Client: The target is LafD: MVSKHKVSPERFRHLAQLIHIATKTQDWHSLKRYDLQLRELLKVHKPYLKEPNFVGVIADVKAEHKAAIEALEKAMGELQTDMNVVNAQHERAQAYHLAMNLEY

The starting nanobody, numbered sequentially, is: EVQLAESGGGLVEPGGSLRLSCAASGRVSDILIIGWGRQAPGKQRELVATISFLGVIKYVDSVKGRFTISRDNAKNTVYLQMNSLKPEDTAVYYCNAKYAVSPRDVESSWGQGTQVTVSS

A model of the two together, with the target as the first chain:
């Protein structure tokens, strides 16, 4: 049960700032820690999330969380893209060598 | 360092199922993305399924709907449930983890592999 006397919107604002910094600096270890803290904070504050004094900070947290997901997906996609480029370069090199051997 | 140990491979008939397990040890708190790759004879290694610490799951198209990745954080273990197996799924399956070695540096670790053979 969450105390009604807690300063709850500021906790979300602070966490949004931490997530923002970790995302921009690619500090994945801290981002993992902050994501866990955010999940717990949302769970505990569920009854208050629609209140007017929370609407703005929840929107800010959602935006930072979305940016973190996009940054991580880019890192995951860059790995897959690197594999595709390596495979394509290998295929082109093999085709070039085969063509050179056939040009007699 | 992150060490990965795979298990659960074997011989199975087409249409059958297998469940692979990957136990992670070492710097497990630094793992960002963990999952599975596979390498068929004479082919390049490909990523099959991954799960990130933010819960983002990706599958290669050829296994979507048949394979399911999941994890048990208490055991630092990732699972690959493989259903409706086909002969083209025959490969050595490797566990893979991407982990942070510093704020901006990510490295990979691969396990030793477990053989999956789908054959009549």
């Amino acid at each position: 049960m969450v105390s009604k006397h807690k300063v709850s919107p500021e906790r979300f604002r602070h966490l949004a700032q931490l997530i923002h910094i970790a995302t921009k600096t690619q500090d994945w270890h801290s981002l993992k820690r902050y994501d866990l803290q955010l999940r717990e904070l949302l769970k505990v504050h569920k009854p208050y999330l629609k209140e007017p004094n929370f609407v703005g900070v929840i929107a800010d947290v959602k935006a930072e969380h979305k940016a973190a997901i996009e940054a991580l997906e880019k890192a995951m996609g860059e790995l897959q893209t690197d594999m595709n480029v390596v495979n394509a370069q290998h295929e082109r090199a093999q085709a070039y060598h085969l063509a050179m051997n056939l040009e007699y | 360092e992150v060490q990965l140990a795979e298990s659960g491979g074997g011989l199975v008939e087409p249409g059958g199922s297998l469940r692979l397990s990957c136990a992670a040890s070492g710097r497990v708190s630094d793992i960002l993305i963990i999952g599975w790759g596979r390498q068929a004879p004479g082919k390049q290694r490909e990523l099959v399924a991954t799960i990130s610490f933010l819960g983002v799951i990706k599958y290669v198209d050829s296994v979507k709907g048949r394979f399911t990745i999941s994890r048990d954080n208490a055991k630092n273990t990732v699972y690959l449930q493989m259903n409706s197996l086909k002969p083209e799924d025959t490969a050595v399956y490797y566990c893979n983890a991407k982990y942070a070695v510093s704020p901006r540096d990510v490295e990979s670790s691969w396990g030793q592999g477990t053989q999956v053979t789908v054959s009549s």

Consultant: Every structure and binding outcome here is a prediction from modelling, not a measurement.

Client: In the binder's CDR2, S52, F53 and L54 all touch target L72. Does S52A/F53Y/L54F leave affinity intact?

Consultant: No, predicted affinity drops. No reliable pose emerges to explain why, so the starting design remains the template.

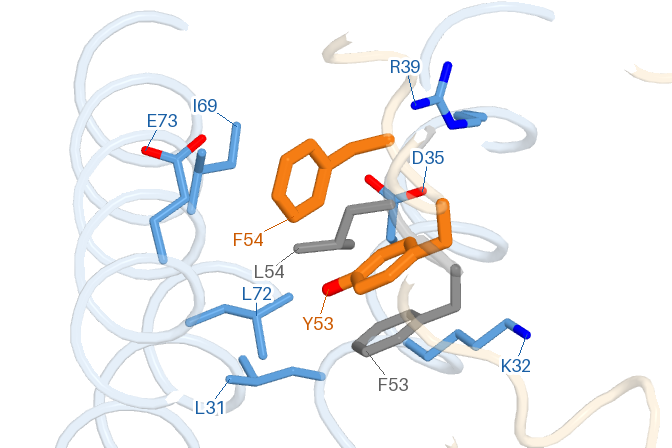
L54F and F53Y near target K32, D35 and L72, with old side chains gray, new ones orange and target residues blue. In every panel, a dashed line is a polar contact in that particular model; a bond that most other predictions lack is treated as absent in the text.

Client: Binder D30 grazes target H29, L54 lies against D35, I69 and L72, and V56 meets E73. How do you rate D30Q/L54D/V56P?

Consultant: Negative, most likely, and the model finds no dependable placement. Aspartate might repel target D35, or proline distort the loop.

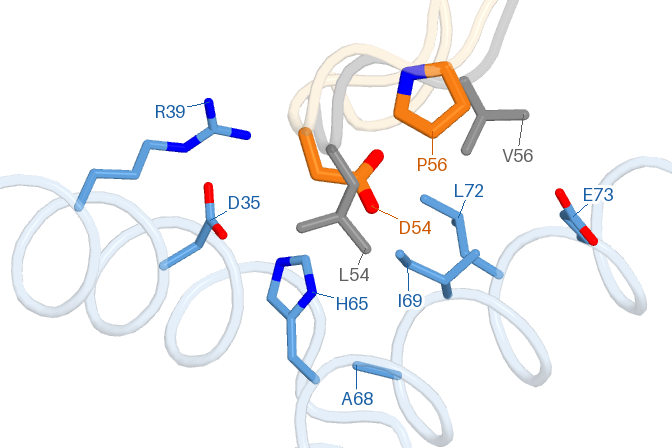
L54D and V56P overlaid on the earlier pose, near target D35, I69 and E73.

Client: In CDR3, K98 touches target L79, while P103 skims Q26, D27 and W28. Is K98R/P103R a stronger binder?

Consultant: Yes, predicted stronger, and it becomes the template. The binder shifts, with R98 forming a salt bridge to target D82 and R103 meeting D27. The long, positive side chains plausibly suit these acidic spots.

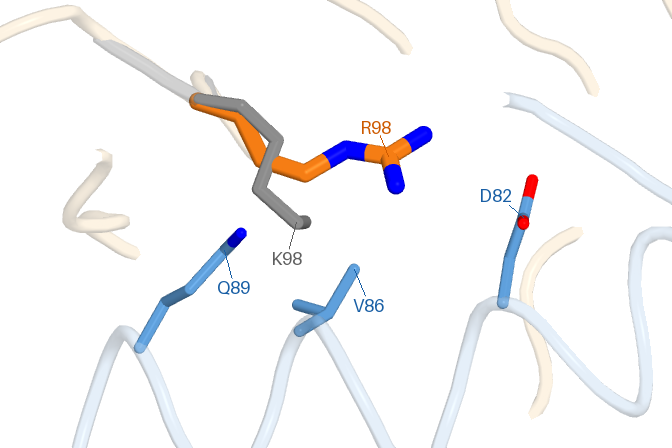
K98R near target D82 and V86, with the old binder overlaid on the new pose.

Client: Binder L54 still meets target D35, I69 and L72, K58 pairs with E73 and touches M76, and A100 contacts H29. Does affinity survive L54F/K58R/A100L?

Consultant: Predicted affinity actually rises sharply, so all three carry forward. In an altered pose, F54 adds target H65 and a backbone hydrogen bond to R39, R58 keeps E73, and L100 reaches W28. Broader nonpolar contact may help, though no change is isolated.

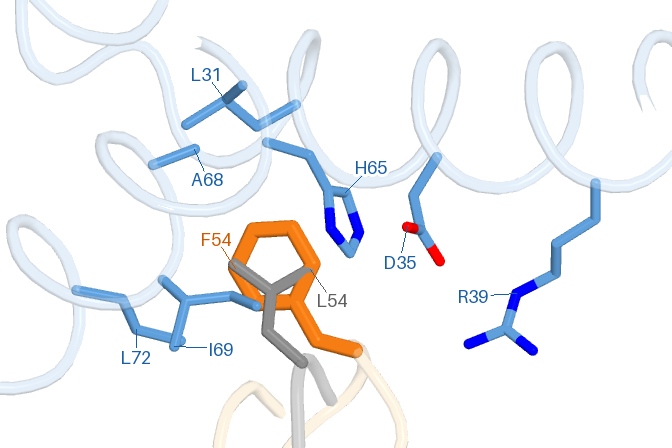
L54F among target D35, R39, H65 and L72.

Client: Binder R98 now rests on target M76 and L79, R103 pairs with D27, and R104 hydrogen-bonds to the T25 and W28 backbones. Your rating for R98S/R103N/R104H?

Consultant: Probably negative. S98 gains a hydrogen bond to target Q80, but the D27 salt bridge and R104's bonds disappear. The shorter replacements may lack the reach and charge.

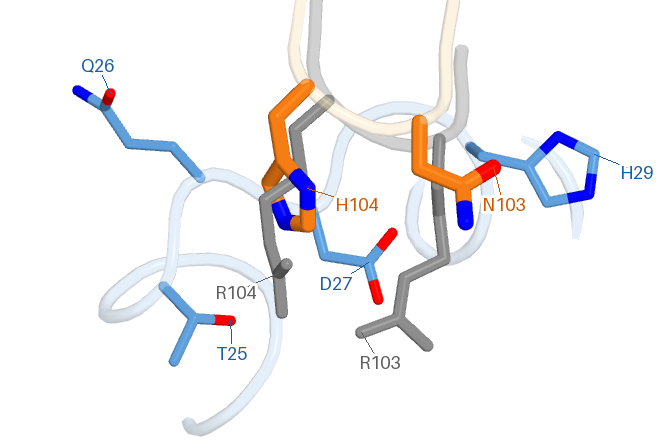
R103N and R104H near target T25 and D27, with the old binder overlaid on the new pose.

Client: Binder D30 only brushes target K32, as G55 does R39. Does the D30A/G55D mutant bind more strongly?

Consultant: Yes, in the model, making it the template. A30 stays peripheral, while D55 forms a salt bridge with target R39 and touches H90. The pose moves, letting binder I57 pair backbones with target V86. The new charge pair plausibly contributes.

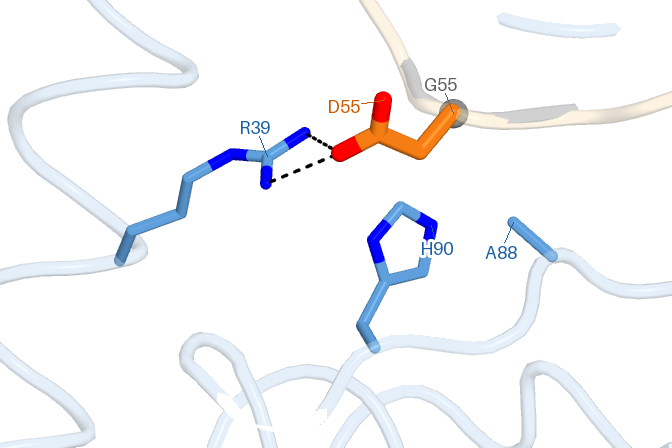
G55D near target R39 and H90, with the old binder overlaid on the new pose.

Client: Binder L100 covers target W28 and H29, and R103 bonds with D27 and S30. Is affinity preserved with L100A/R103G?

Consultant: Yes, predicted affinity is about the same, and the template stays. Both positions lose nearly all contact, while binder F53 gains target D35. Those CDR3 side chains may be dispensable in this pose.

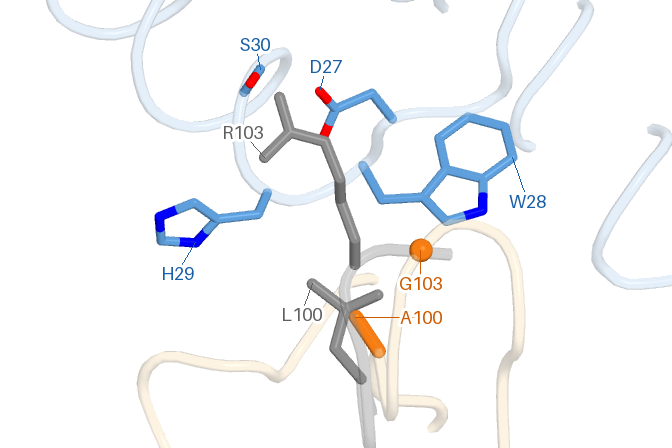
R103G and L100A near target D27, W28 and H29.

Client: Binder F53 sits against target L31, K32 and L72, Y59 pairs backbones with N84, and L100 covers W28 and H29. Is F53W/Y59I/L100V positive, negative or null?

Consultant: Strongly negative, most likely, with no trustworthy pose. Tryptophan could crowd the site, but the cause is unresolved.

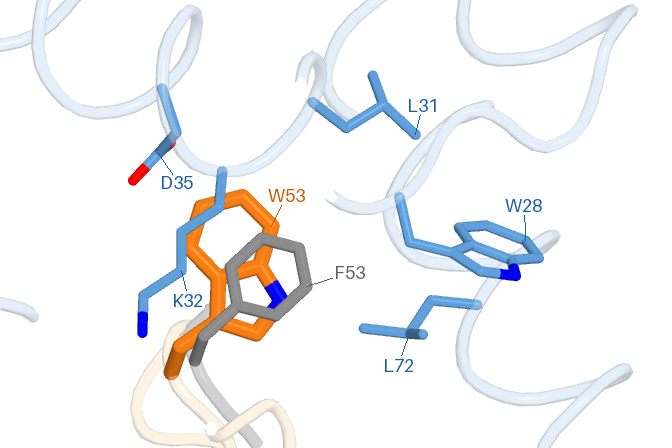
F53W near target L31, K32 and L72.

Client: Binder D55 pairs with target R39, R58 pairs with E73, and R98 touches M76 and L79. Is D55G/R58K/R98K stronger?

Consultant: No, it is predicted weaker. The lysines retain target E73 and M76, but the R39 salt bridge goes, along with binder I57's backbone pairing. Those losses may outweigh what remains.

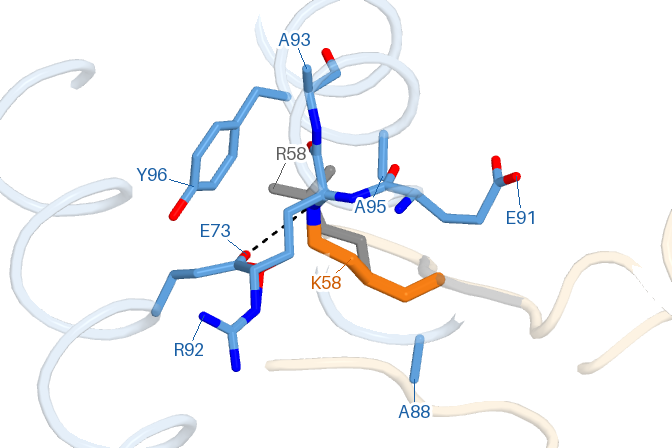
R58K near target E73 and R92, with the old binder overlaid on the new pose.

Client: Besides their salt bridges, binder D55 touches target H90, and R58 touches Q80, M83 and V85. Does D55L/R58I leave affinity intact?

Consultant: No, computed affinity falls. The binder resettles with L55 against target R39 and I58 against H90. Nonpolar contact apparently fails to replace the charge pairs here.

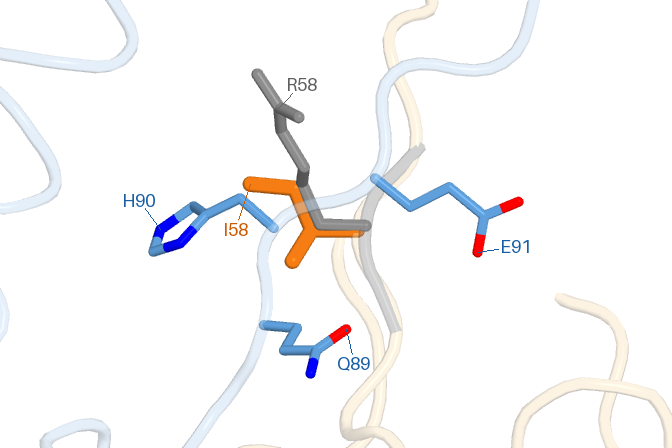
R58I near target H90, with the old binder overlaid on the new pose.

Client: Binder I33 meets target L72 and M76, F53 meets L31, K32 and L72, and I57 lies along V86 and A88. How does I33F/F53L/I57A rate?

Consultant: Very negative, by prediction. F33 adds target E73, but L53 loses L31 and its backbone bond to R39, and A57 has no lasting contact. Shrinking two hydrophobic side chains may loosen the fit.

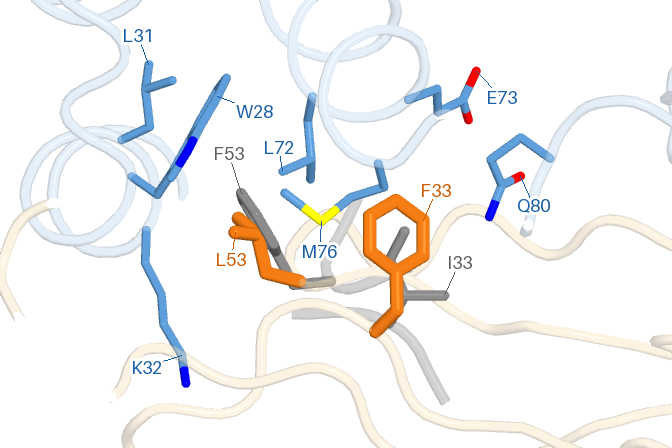
F53L and I33F near target L31, L72 and M76.

Client: Binder F54 spans target D35, H65, A68, I69 and L72, R58 pairs with E73, and L100 covers W28 and H29. Is F54S/R58V/L100V a stronger binder?

Consultant: Yes, modelled as stronger, and it becomes the template. The binder repositions: S54 hydrogen-bonds to target D35 through side chain and backbone, V58 meets K66 and I69, and V100 keeps W28 and H29. Binder R98 now pairs with target E73 and E78. Smaller side chains may permit a different fit that compensates for R58's lost salt bridge.

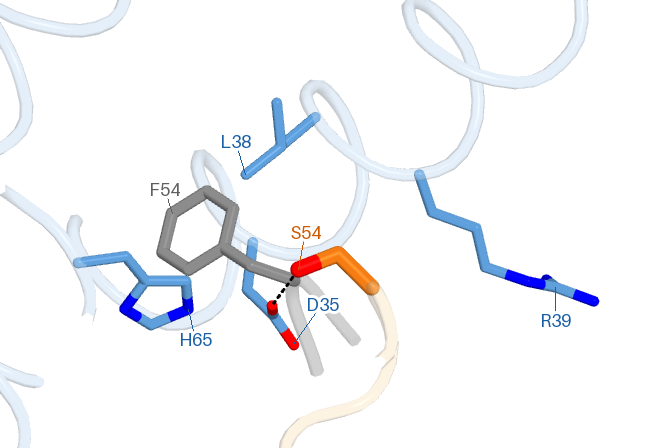
F54S near target D35, L38 and R39, with the old binder overlaid on the new pose.

Client: In CDR1, L32 nestles against target L31, K32 and L72, while CDR3's S102 grazes H29. Does affinity hold with L32Q/S102R?

Consultant: No, predicted affinity plunges, and no convincing pose remains. Polar glutamine may suit those target leucines poorly, though S102R could also contribute.

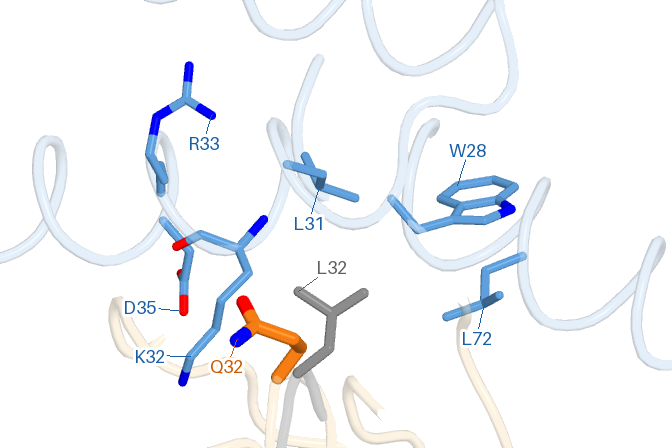
L32Q overlaid on the earlier pose, near target L31, K32 and L72.

Client: Binder S52 and the F53 backbone hydrogen-bond to target D35, F53 touches L36, and V100 covers W28 and H29. Your rating for S52K/F53H/V100S?

Consultant: Most likely a large negative. The model cannot place it reliably, so disruption around target D35 is only a guess.

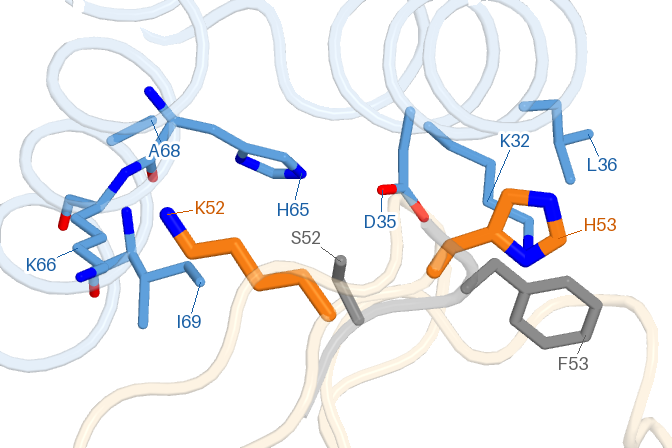
F53H and S52K overlaid on the earlier pose, near target D35 and L36.

Client: Binder L32 sits by target L31, K32 and L72, E107 skims M76, and S108 hydrogen-bonds to E78. Is L32R/E107Q/S108G stronger?

Consultant: No, it is predicted much weaker, with its placement uncertain. Arginine would bring positive charge beside target K32, and glycine has no hydroxyl for E78. Either could hurt.

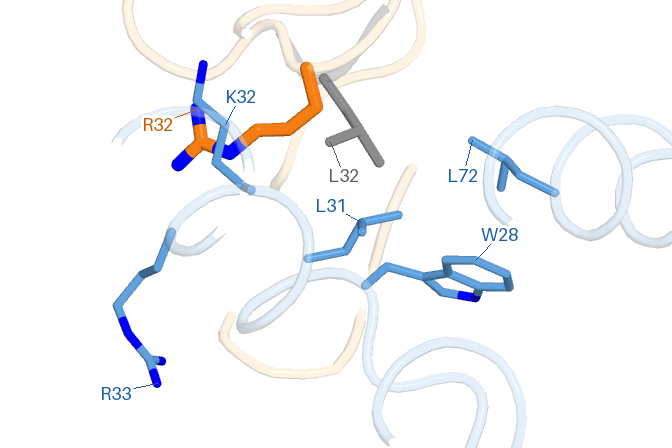
L32R overlaid on the earlier pose, near target L31, K32 and L72.

Client: Binder S52 hydrogen-bonds to target D35, and R98 lies on L72 and M76 while pairing with E73 and E78. Does S52L/R98K leave affinity intact?

Consultant: No, expected affinity declines. K98 keeps both salt bridges, and L52 touches target D35, H65 and I69 but loses the hydrogen bond. Binder W110 also loses its bond to target E78. These missing bonds may explain the decline.

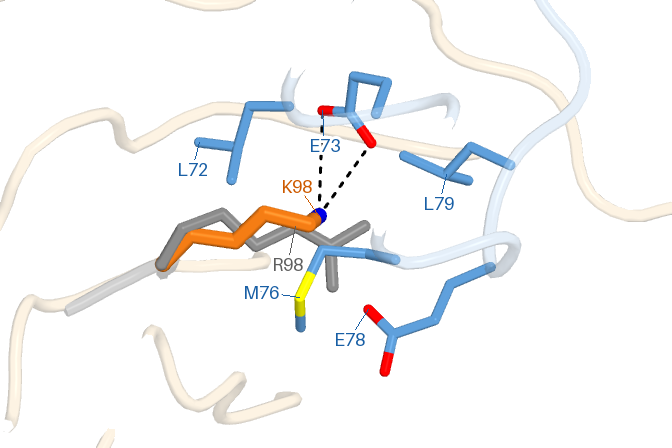
R98K near target E73, M76 and E78.

Client: Binder S54 bonds to target D35, V100 covers W28 and H29, and R103 pairs with D27. How would you rate S54F/V100L/R103P?

Consultant: Heavily negative, most likely. The pose shifts and F54 regains its earlier neighbors, but the D35 hydrogen bonds and D27 salt bridge vanish. L100 keeps the same partners. Phenylalanine was part of an earlier gain, so its value probably depends on the surrounding residues.

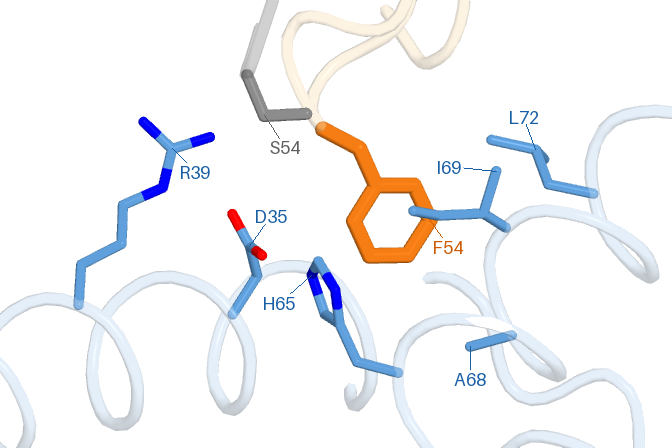
S54F near target D35, H65 and L72, with the old binder overlaid on the new pose.

Client: Binder L32 contacts target L31, K32 and L72, R103 bonds with D27, W28 and H29, and V106 touches W28, L72 and M76. Is L32N/R103K/V106M stronger?

Consultant: No, far weaker in the prediction. N32 trades its contacts for a hydrogen bond to target W28's backbone, K103 merely touches D27, and M106 keeps only W28. Losing hydrophobic cover around target L72 is a plausible cause.

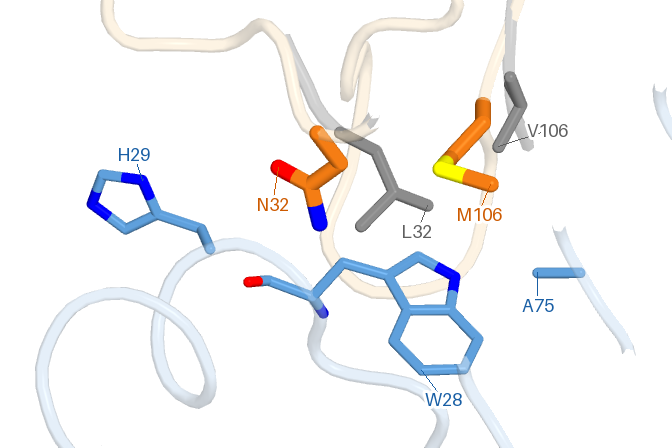
L32N and V106M near target W28 and H29, with the old binder overlaid on the new pose.

Client: Which design is best overall?

Consultant: The F54S/R58V/L100V mutant, with a confidently modelled interface and far better predicted binding than the start. Altogether it carries D30A, L54S, G55D, K58V, K98R, A100V and P103R: EVQLAESGGGLVEPGGSLRLSCAASGRVSAILIIGWGRQAPGKQRELVATISFSDVIVYVDSVKGRFTISRDNAKNTVYLQMNSLKPEDTAVYYCNARYVVSRRDVESSWGQGTQVTVSS

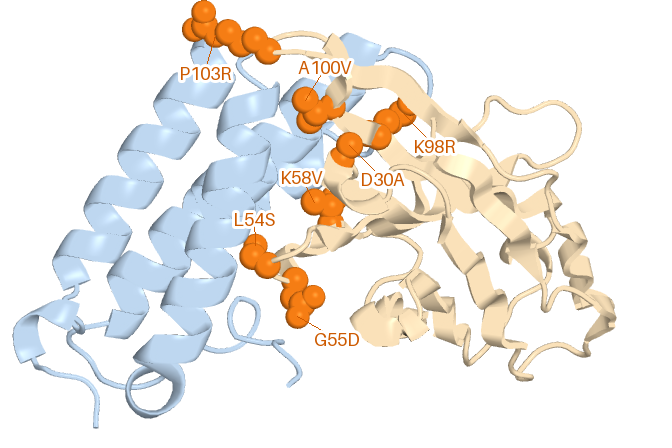
The final complex, with the target pale blue, the binder pale orange and side chains differing from the start as orange spheres.

Client: What does this target want from a binder?

Consultant: The predictions favor aliphatic side chains at binder positions 32, 33, 56, 58, 100 and 106, covering target W28, L31, I69, L72 and M76. They favor serines at 52 and 54 for target D35, with phenylalanine between them. R98 answers target E73 and E78, and R103 answers D27, although it seemed dispensable in an earlier pose. Binder R45 and L47 pair backbones with target Q80, while S108 and W110 hydrogen-bond to E78.

They disfavor polar residues at binder 32, replacing F53 and, in the final pose, bulk at 52 or 54. Every mutant combines changes, so these preferences remain inferences.